The target was an RsmG family class I SAM-dependent methyltransferase from Neosynechococcus sphagnicola.

Target sequence: MARLQHLQTTLQLKNLRPLVGRSEQVGQLPPHRGAYDLALVRAVGTASVCVEYALPLLRERGVAILYRGQWTGEDTTALAPVVEQLGGRITAIEAIVTPISQSIRHYVSLEKQRSTPADFPRAVGIPAKYPL

Starting nanobody, numbered sequentially along the chain: QVQLQESGGGLVQAGGSLRLSCKASGILVNLFVMTWYRQAPGKERELVALITIPGLTDTVDSVKGRFTISRDNVQNTVYLEMNNLKPEDTAVYYCNALDMFDDVDYWGQGTQVTVSS

The predicted pose of the binder on its target:
């Protein structure tokens, strides 16, 4: 069972078995739903969309790490109820300065606490159009 | 200029141990997702172990319990401790640094590990 998954569409890390498909579809499939210890998520829209993609894949106590640019207390306040709705908890928010681009970036760590409700992830396209 | 230099490979008998090192320059290893990959002749390159920016680690099932990734931020070096080596672990081992923010990665030149039966 793969322990690390980067679920950007068509993105493939060398030497991982790639999952080709939309994150919304993969998150509903029994071999993948609740199956992973760790999800690393690049920014692909709003933070709530990233959470809806990642949390359904994690087993309880699994960790998601969102890699974001700007991040404020308002962003945390907005994201926290979405994370709770999807069965998780925000555990850390850290700022770093990237050495290559010399920009301030953030990573947001989430922990899966309980099962994500079966309705999530929603149908293909819906999370991007109507973020929670 | 970013450079990743692997070392510590060699010939070892089955059941033996090796410690691989990946010394980085031009980047700080704690600001990248650092990964060890390996590639045996005629096979696809495969992930072996990674360590995330916060320091969480993961390994593939085939080496779980035998291989451990770690990093030393002072020495700017990532390690792969390999124990109970098997002939199927024979491969070139590569260090990779992935910038999750800018989607750029860097590779070392590799170090050969050969496990004789």

Structures and outcomes alike were computed, so every statement about binding is a prediction from a modeled interface, not a measurement.

The first design made the swaps D58S in CDR2 and L98S in CDR3. D58 had lain close to the target's D37, while L98 had no steady contact. Predicted affinity increased. The binder shifted, S58 grazed the target's K14 and L38, and S98 grazed its Q12 and R42. The binder's D61 gained a salt bridge with K14, although its K64 also came near that like charge. Relief of repulsion between the two aspartates probably contributed. This design became the template, the best so far, on which further swaps were made and judged.

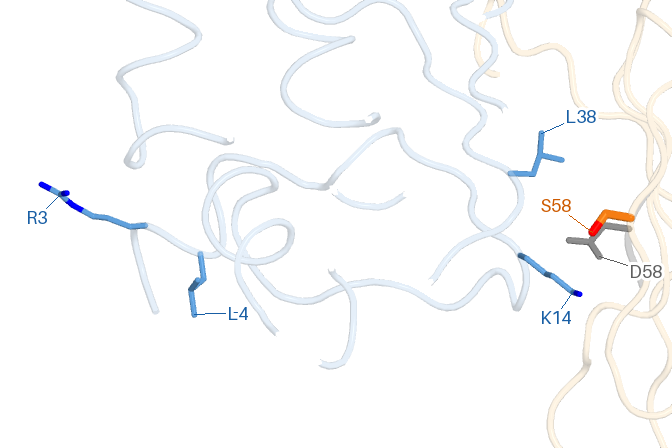
D58S beside target residues K14 and L38, with the old side chain in gray, the new one in orange and the target's residues in blue. The close-ups each come from a single predicted structure, whose polar contacts are dashed; the text counts only contacts that most of the models share.

Next came L31Y in CDR1 and P54N in CDR2. L31 had packed against the target's I96 and P99, and P54 against its I65 and Y107. The pair was computed to be favorable. Y31 kept the leucine's partners, N54 kept only Y107, and the binder's S98 gained a hydrogen bond to the target's R42. A broad ring may cover the nonpolar I96 and P99 better than leucine does, though neither swap was tested alone. Both entered the template.

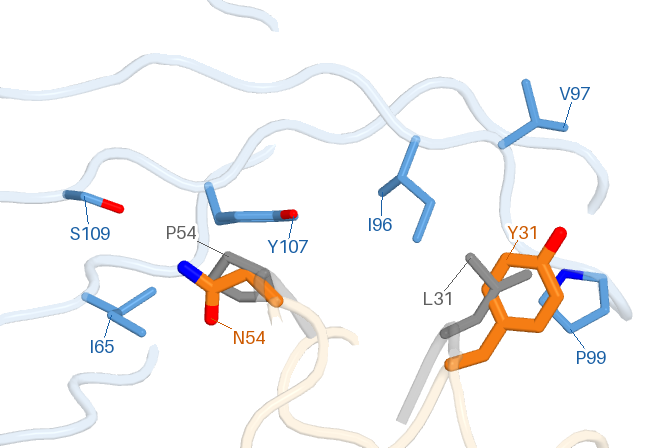
L31Y and P54N with target residues I65, I96, P99 and Y107.

F101I and D102Y altered neighbors in CDR3. F101 had rested on the target's Y67, I96, R105 and H106, and D102 had formed a salt bridge with R105. Predicted affinity fell sharply. I101 touched Y67, R68 and R105 but missed I96 and H106, while Y102 merely packed on R105, and several CDR2 contacts vanished. Losing both the ring's reach and the charge pair was the likely cost.

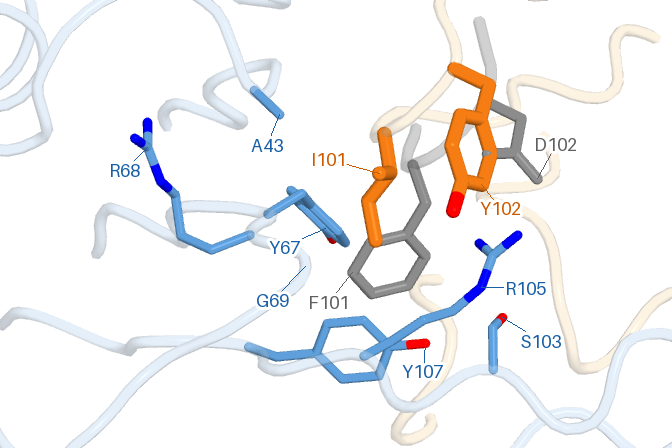
F101I and D102Y with target residues Y67, R68 and R105.

Another design combined F101S with D103L, replacing the same ring and a CDR3 aspartate that packed and formed a salt bridge with the target's R42. It was predicted to be very harmful. In a shifted pose, S101 retained only R105, and L103 lay against R42 with no charge to offer. Serine was presumably too small to fill the ring's place, and leucine could not compensate the arginine's charge.

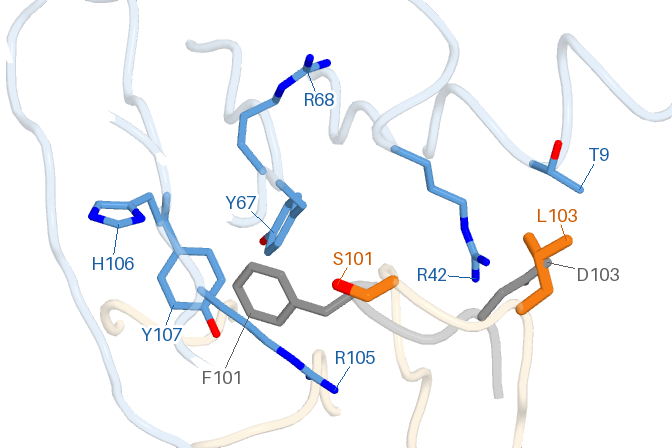
F101S and D103L with target residues R42, Y67, R105 and H106.

V33F in CDR1 and I53Y in CDR2 introduced aromatic rings. V33 had packed on the target's L40, and I53 on its I96 and Y107. The computed effect was strongly unfavorable. F33 reached L40, Y67 and Y107, while Y53 left I96, lay on I65 and Y107, and hydrogen-bonded to E94. Meanwhile the binder's Y31 lost I96, its N54 lost Y107, and its S98 lost the bond to R42. The larger side chains seem to have made their contacts at their neighbors' expense.

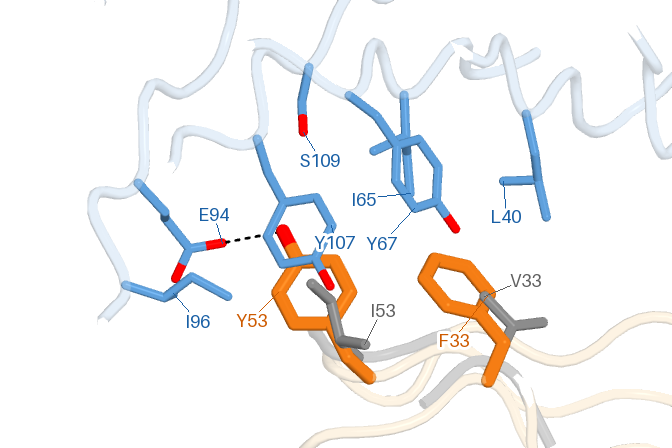
I53Y and V33F with target residues L40, Y67, E94 and Y107.

S58T and D102P replaced a serine that only brushed the target's K14 and L38, and the aspartate paired with its R105. Predicted affinity decreased greatly. No reliable pose emerged, so contacts could not explain the result. Proline necessarily gave up the salt bridge and may also have constrained the CDR3 backbone.

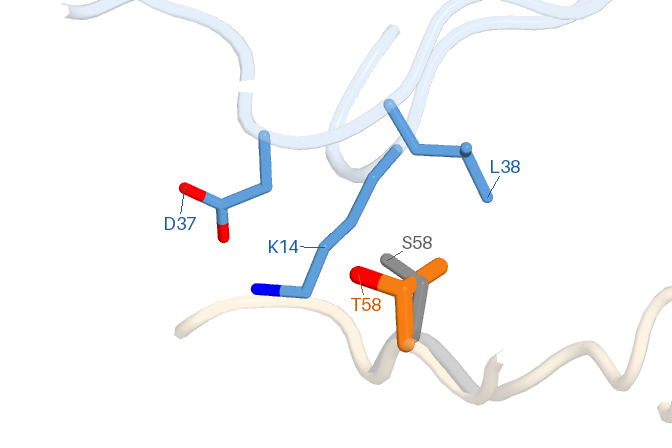
S58T, laid onto the earlier design's pose, with target residues K14, D37 and L38.

L28S and V33T made CDR1 more polar. L28 had no stable contact with the target, and V33 sat against its L40. These swaps were predicted to be helpful. S28 also stayed clear of the target, and T33 lightly touched L40 and Y67. Elsewhere, the binder's L47 gained packing on the target's L16, and its F101 on R68. Threonine is close to valine in size and may have let the surrounding residues settle, but the local contacts offered little explanation. Both swaps were carried into the template.

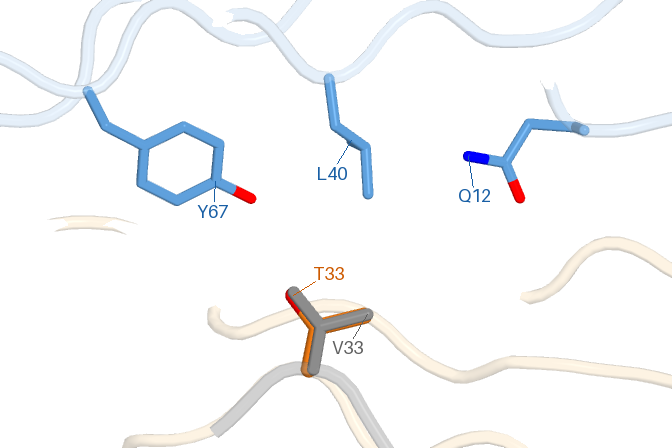
V33T with target residues Q12, L40 and Y67.

In CDR2, L50F and S58W enlarged residues that had only skimmed the target, L50 at Q12, L38 and L40, and S58 at L38. The design was computed to be highly unfavorable. F50 packed on L38 and I65, and W58 on D37, L38 and V63, but the binder moved. Its L47 came off the target's L16, its T52 off I65 and its I53 off Y107. A light contact apparently did not mean there was room for a ring.

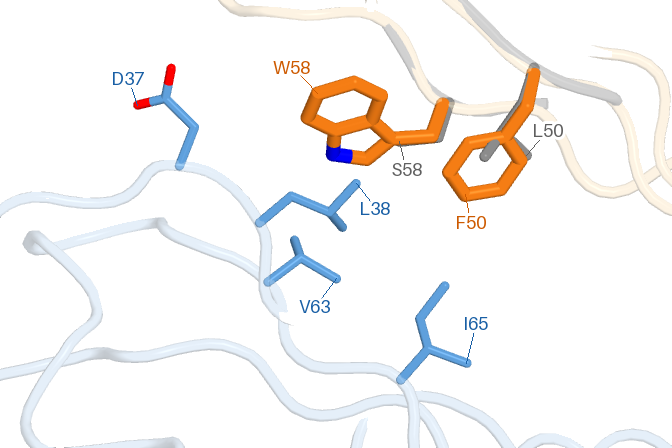
S58W and L50F, with the old binder laid onto the new pose, beside target residues D37, L38, V63 and I65.

I53Q was then paired with F101I. I53 had touched the target's I96 and Y107, and F101 now spanned its Y67, R68, I96 and R105 through Y107. A large drop in predicted affinity followed. The pose shifted, with Q53 keeping only Y107 and I101 only Y67 and R105. Both positions had let go of I96, which suggested that covering this hydrophobic strand residue mattered.

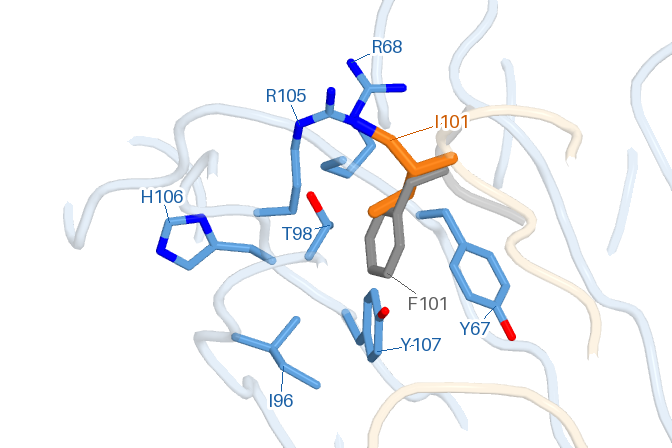
F101I with target residues Y67, R68, I96 and R105 through Y107.

I53W and L56G changed that same isoleucine and a CDR2 leucine that packed on the target's V63. The combination was predicted to be harmful. As the binder shifted, W53 lay on I65 and Y107 and hydrogen-bonded to E94, while G56 made no lasting contact. Like tyrosine and glutamine before it, tryptophan at 53 failed to hold I96. The new hydrogen bond probably could not repay the packing lost there and at V63.

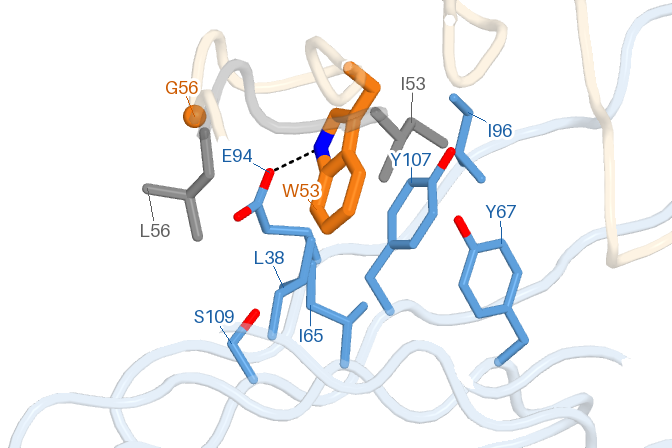
I53W and L56G with target residues I65, E94, I96 and Y107.

F101L and D103Y replaced the widely engaged CDR3 ring and the aspartate paired with the target's R42. Predicted affinity decreased steeply. In an altered pose, L101 held Y67, R68 and R105 but not I96, H106 or Y107. Y103 packed on R42 without a salt bridge, and the binder's T33 gained a hydrogen bond to Y67. Leucine, like isoleucine, was hydrophobic but seemed to lack the flat surface needed to span this site.

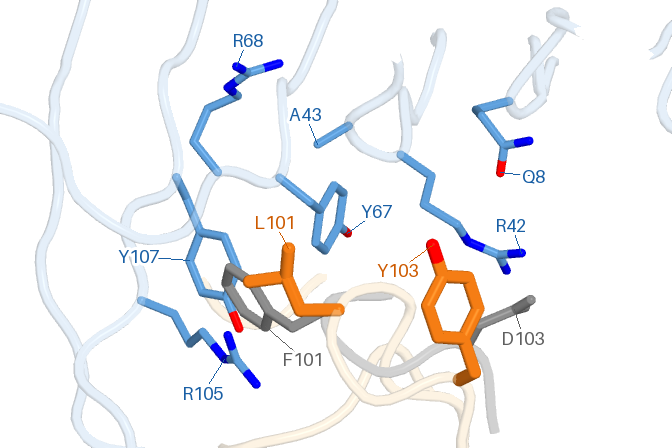
F101L and D103Y with target residues R42, Y67, R105 and Y107.

Y31F and N54S were chemically modest swaps. Y31 had covered the target's I96, T98 and P99, and N54 had rested on its Y107. They were computed to be very unfavorable. F31 kept only I96, and S54 left Y107 to graze A92 and E94. The pose moved, and the binder's D103 lost its packing on R42. The tyrosine hydroxyl may have helped position the ring, although no hydrogen bond was seen for it and the serine could equally have been responsible.

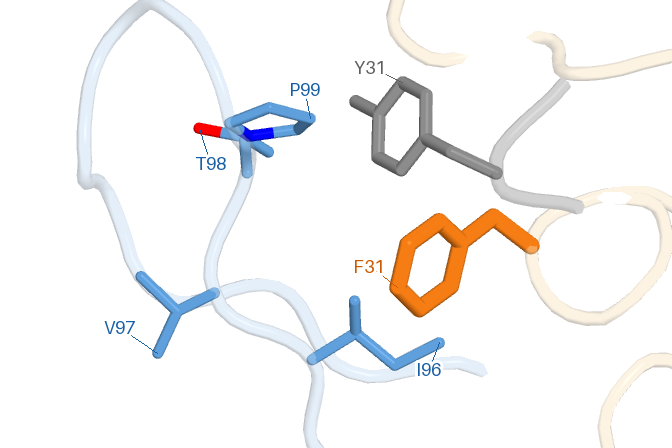
Y31F with target residues I96 through P99.

Y31W and L50G enlarged the ring over the target's I96, T98 and P99 and removed a side chain that lightly touched its Q12, L38 and L40. Predicted affinity decreased. W31 retained I96 and P99 but not T98, G50 had no steady partner, and the binder's I53 lost I96. The bigger ring may have disturbed the shared packing on I96, or glycine may have loosened CDR2.

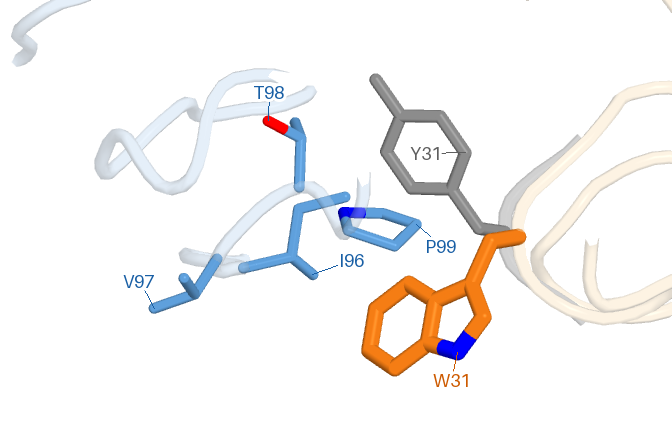
Y31W with target residues I96 through P99.

Y31G took that ring away altogether, alongside M100L in CDR3, where methionine had packed on the target's L40, R42 and Y67. This design was predicted to be severely harmful. The binder shifted, and G31 barely reached P99. L100 kept L40 and Y67, but met R42 through a backbone hydrogen bond in place of packing. Uncovering the I96 patch was a plausible cause, and branched leucine may have fitted less well than flexible methionine.

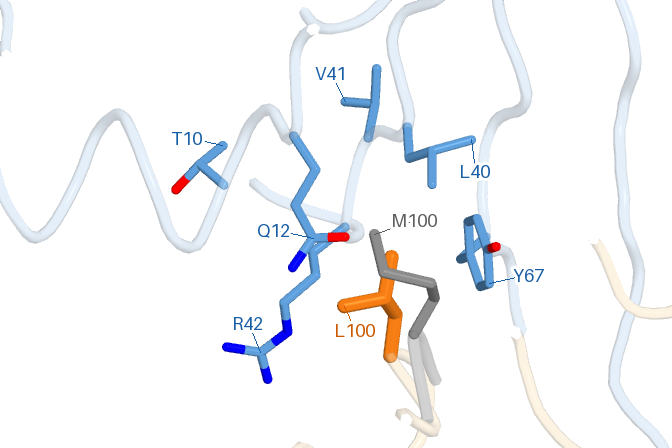
M100L with target residues L40, R42 and Y67.

Y31H and M100V revisited the tyrosine on the target's I96, T98 and P99 and the methionine on its L40, R42 and Y67. The computed result was markedly unfavorable. H31 held only P99, and V100 no longer reached L40. With the pose displaced, the binder's D102 also lost its salt bridge to R105. Both replacements were probably too small to cover their sites.

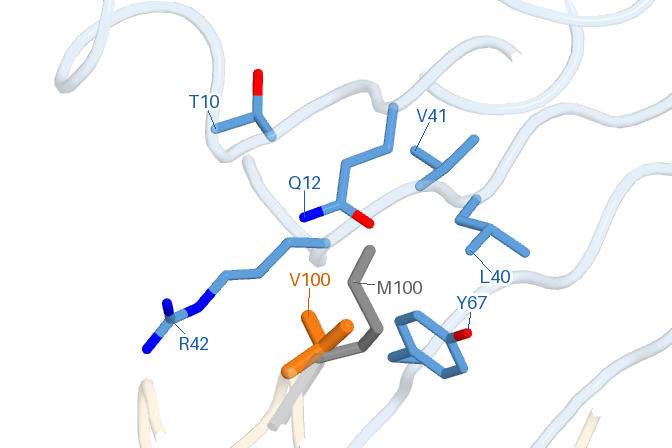
M100V with target residues L40, R42 and Y67.

Y31W was also combined with M100V, again replacing the ring over I96 and the methionine spanning L40, R42 and Y67 on the target. Predicted affinity dropped greatly. The modeled pose was too uncertain to read contacts from. Because W31 had fared less badly alongside G50, shortening the methionine may have accounted for much of the loss.

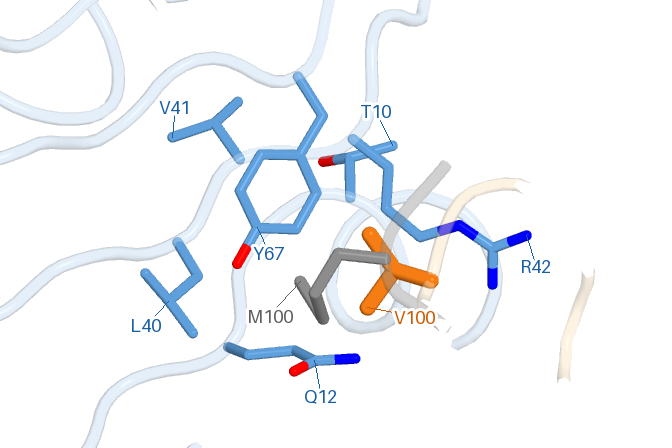
M100V with target residues T10, Q12, L40, R42 and Y67.

The best design overall was the template completed by L28S and V33T, which also carried L31Y, P54N, D58S and L98S. Its modeled interface was confident, and its predicted affinity was far above that of the starting nanobody.

Its sequence: QVQLQESGGGLVQAGGSLRLSCKASGISVNYFTMTWYRQAPGKERELVALITINGLTSTVDSVKGRFTISRDNVQNTVYLEMNNLKPEDTAVYYCNASDMFDDVDYWGQGTQVTVSS

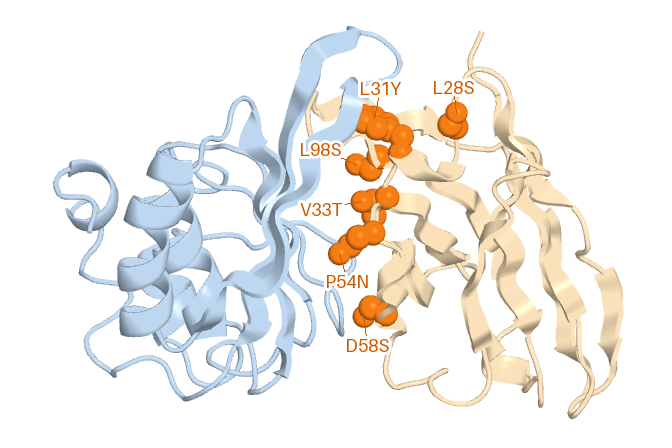
The whole final complex, with the target in pale blue, the binder in pale orange and the side chains that differ from the start as orange spheres.

The predictions favored a binder that covered the target's strands with closely fitted side chains, although swaps always came in pairs, so each preference remained an inference. At the center, phenylalanine at binder position 101 spanned the target's Y67, R68, I96 and R105 through Y107, and a long, flexible methionine at 100 lay across L40, R42 and Y67. Tyrosine at 31 covered I96, T98 and P99, and a compact, hydrophobic isoleucine at 53 joined I96 to Y107. Aspartates at 102 and 103 paired with the target's R105 and R42.

Around this core, the binder's L47 packed on the target's L16, T52 on L40 and I65, N54 on Y107, and L56 on V63, while its K64 formed a salt bridge with D37. Small polar residues suited binder positions 33, 58 and 98. The predictions argued against an acidic residue at 58 near the target's D37, bulky rings at 33, 50, 53 or 58, smaller side chains at 100 or 101, and loss of either arginine-paired aspartate. New contacts generally did not raise predicted affinity when they displaced the packing on the target's I96 and Y107.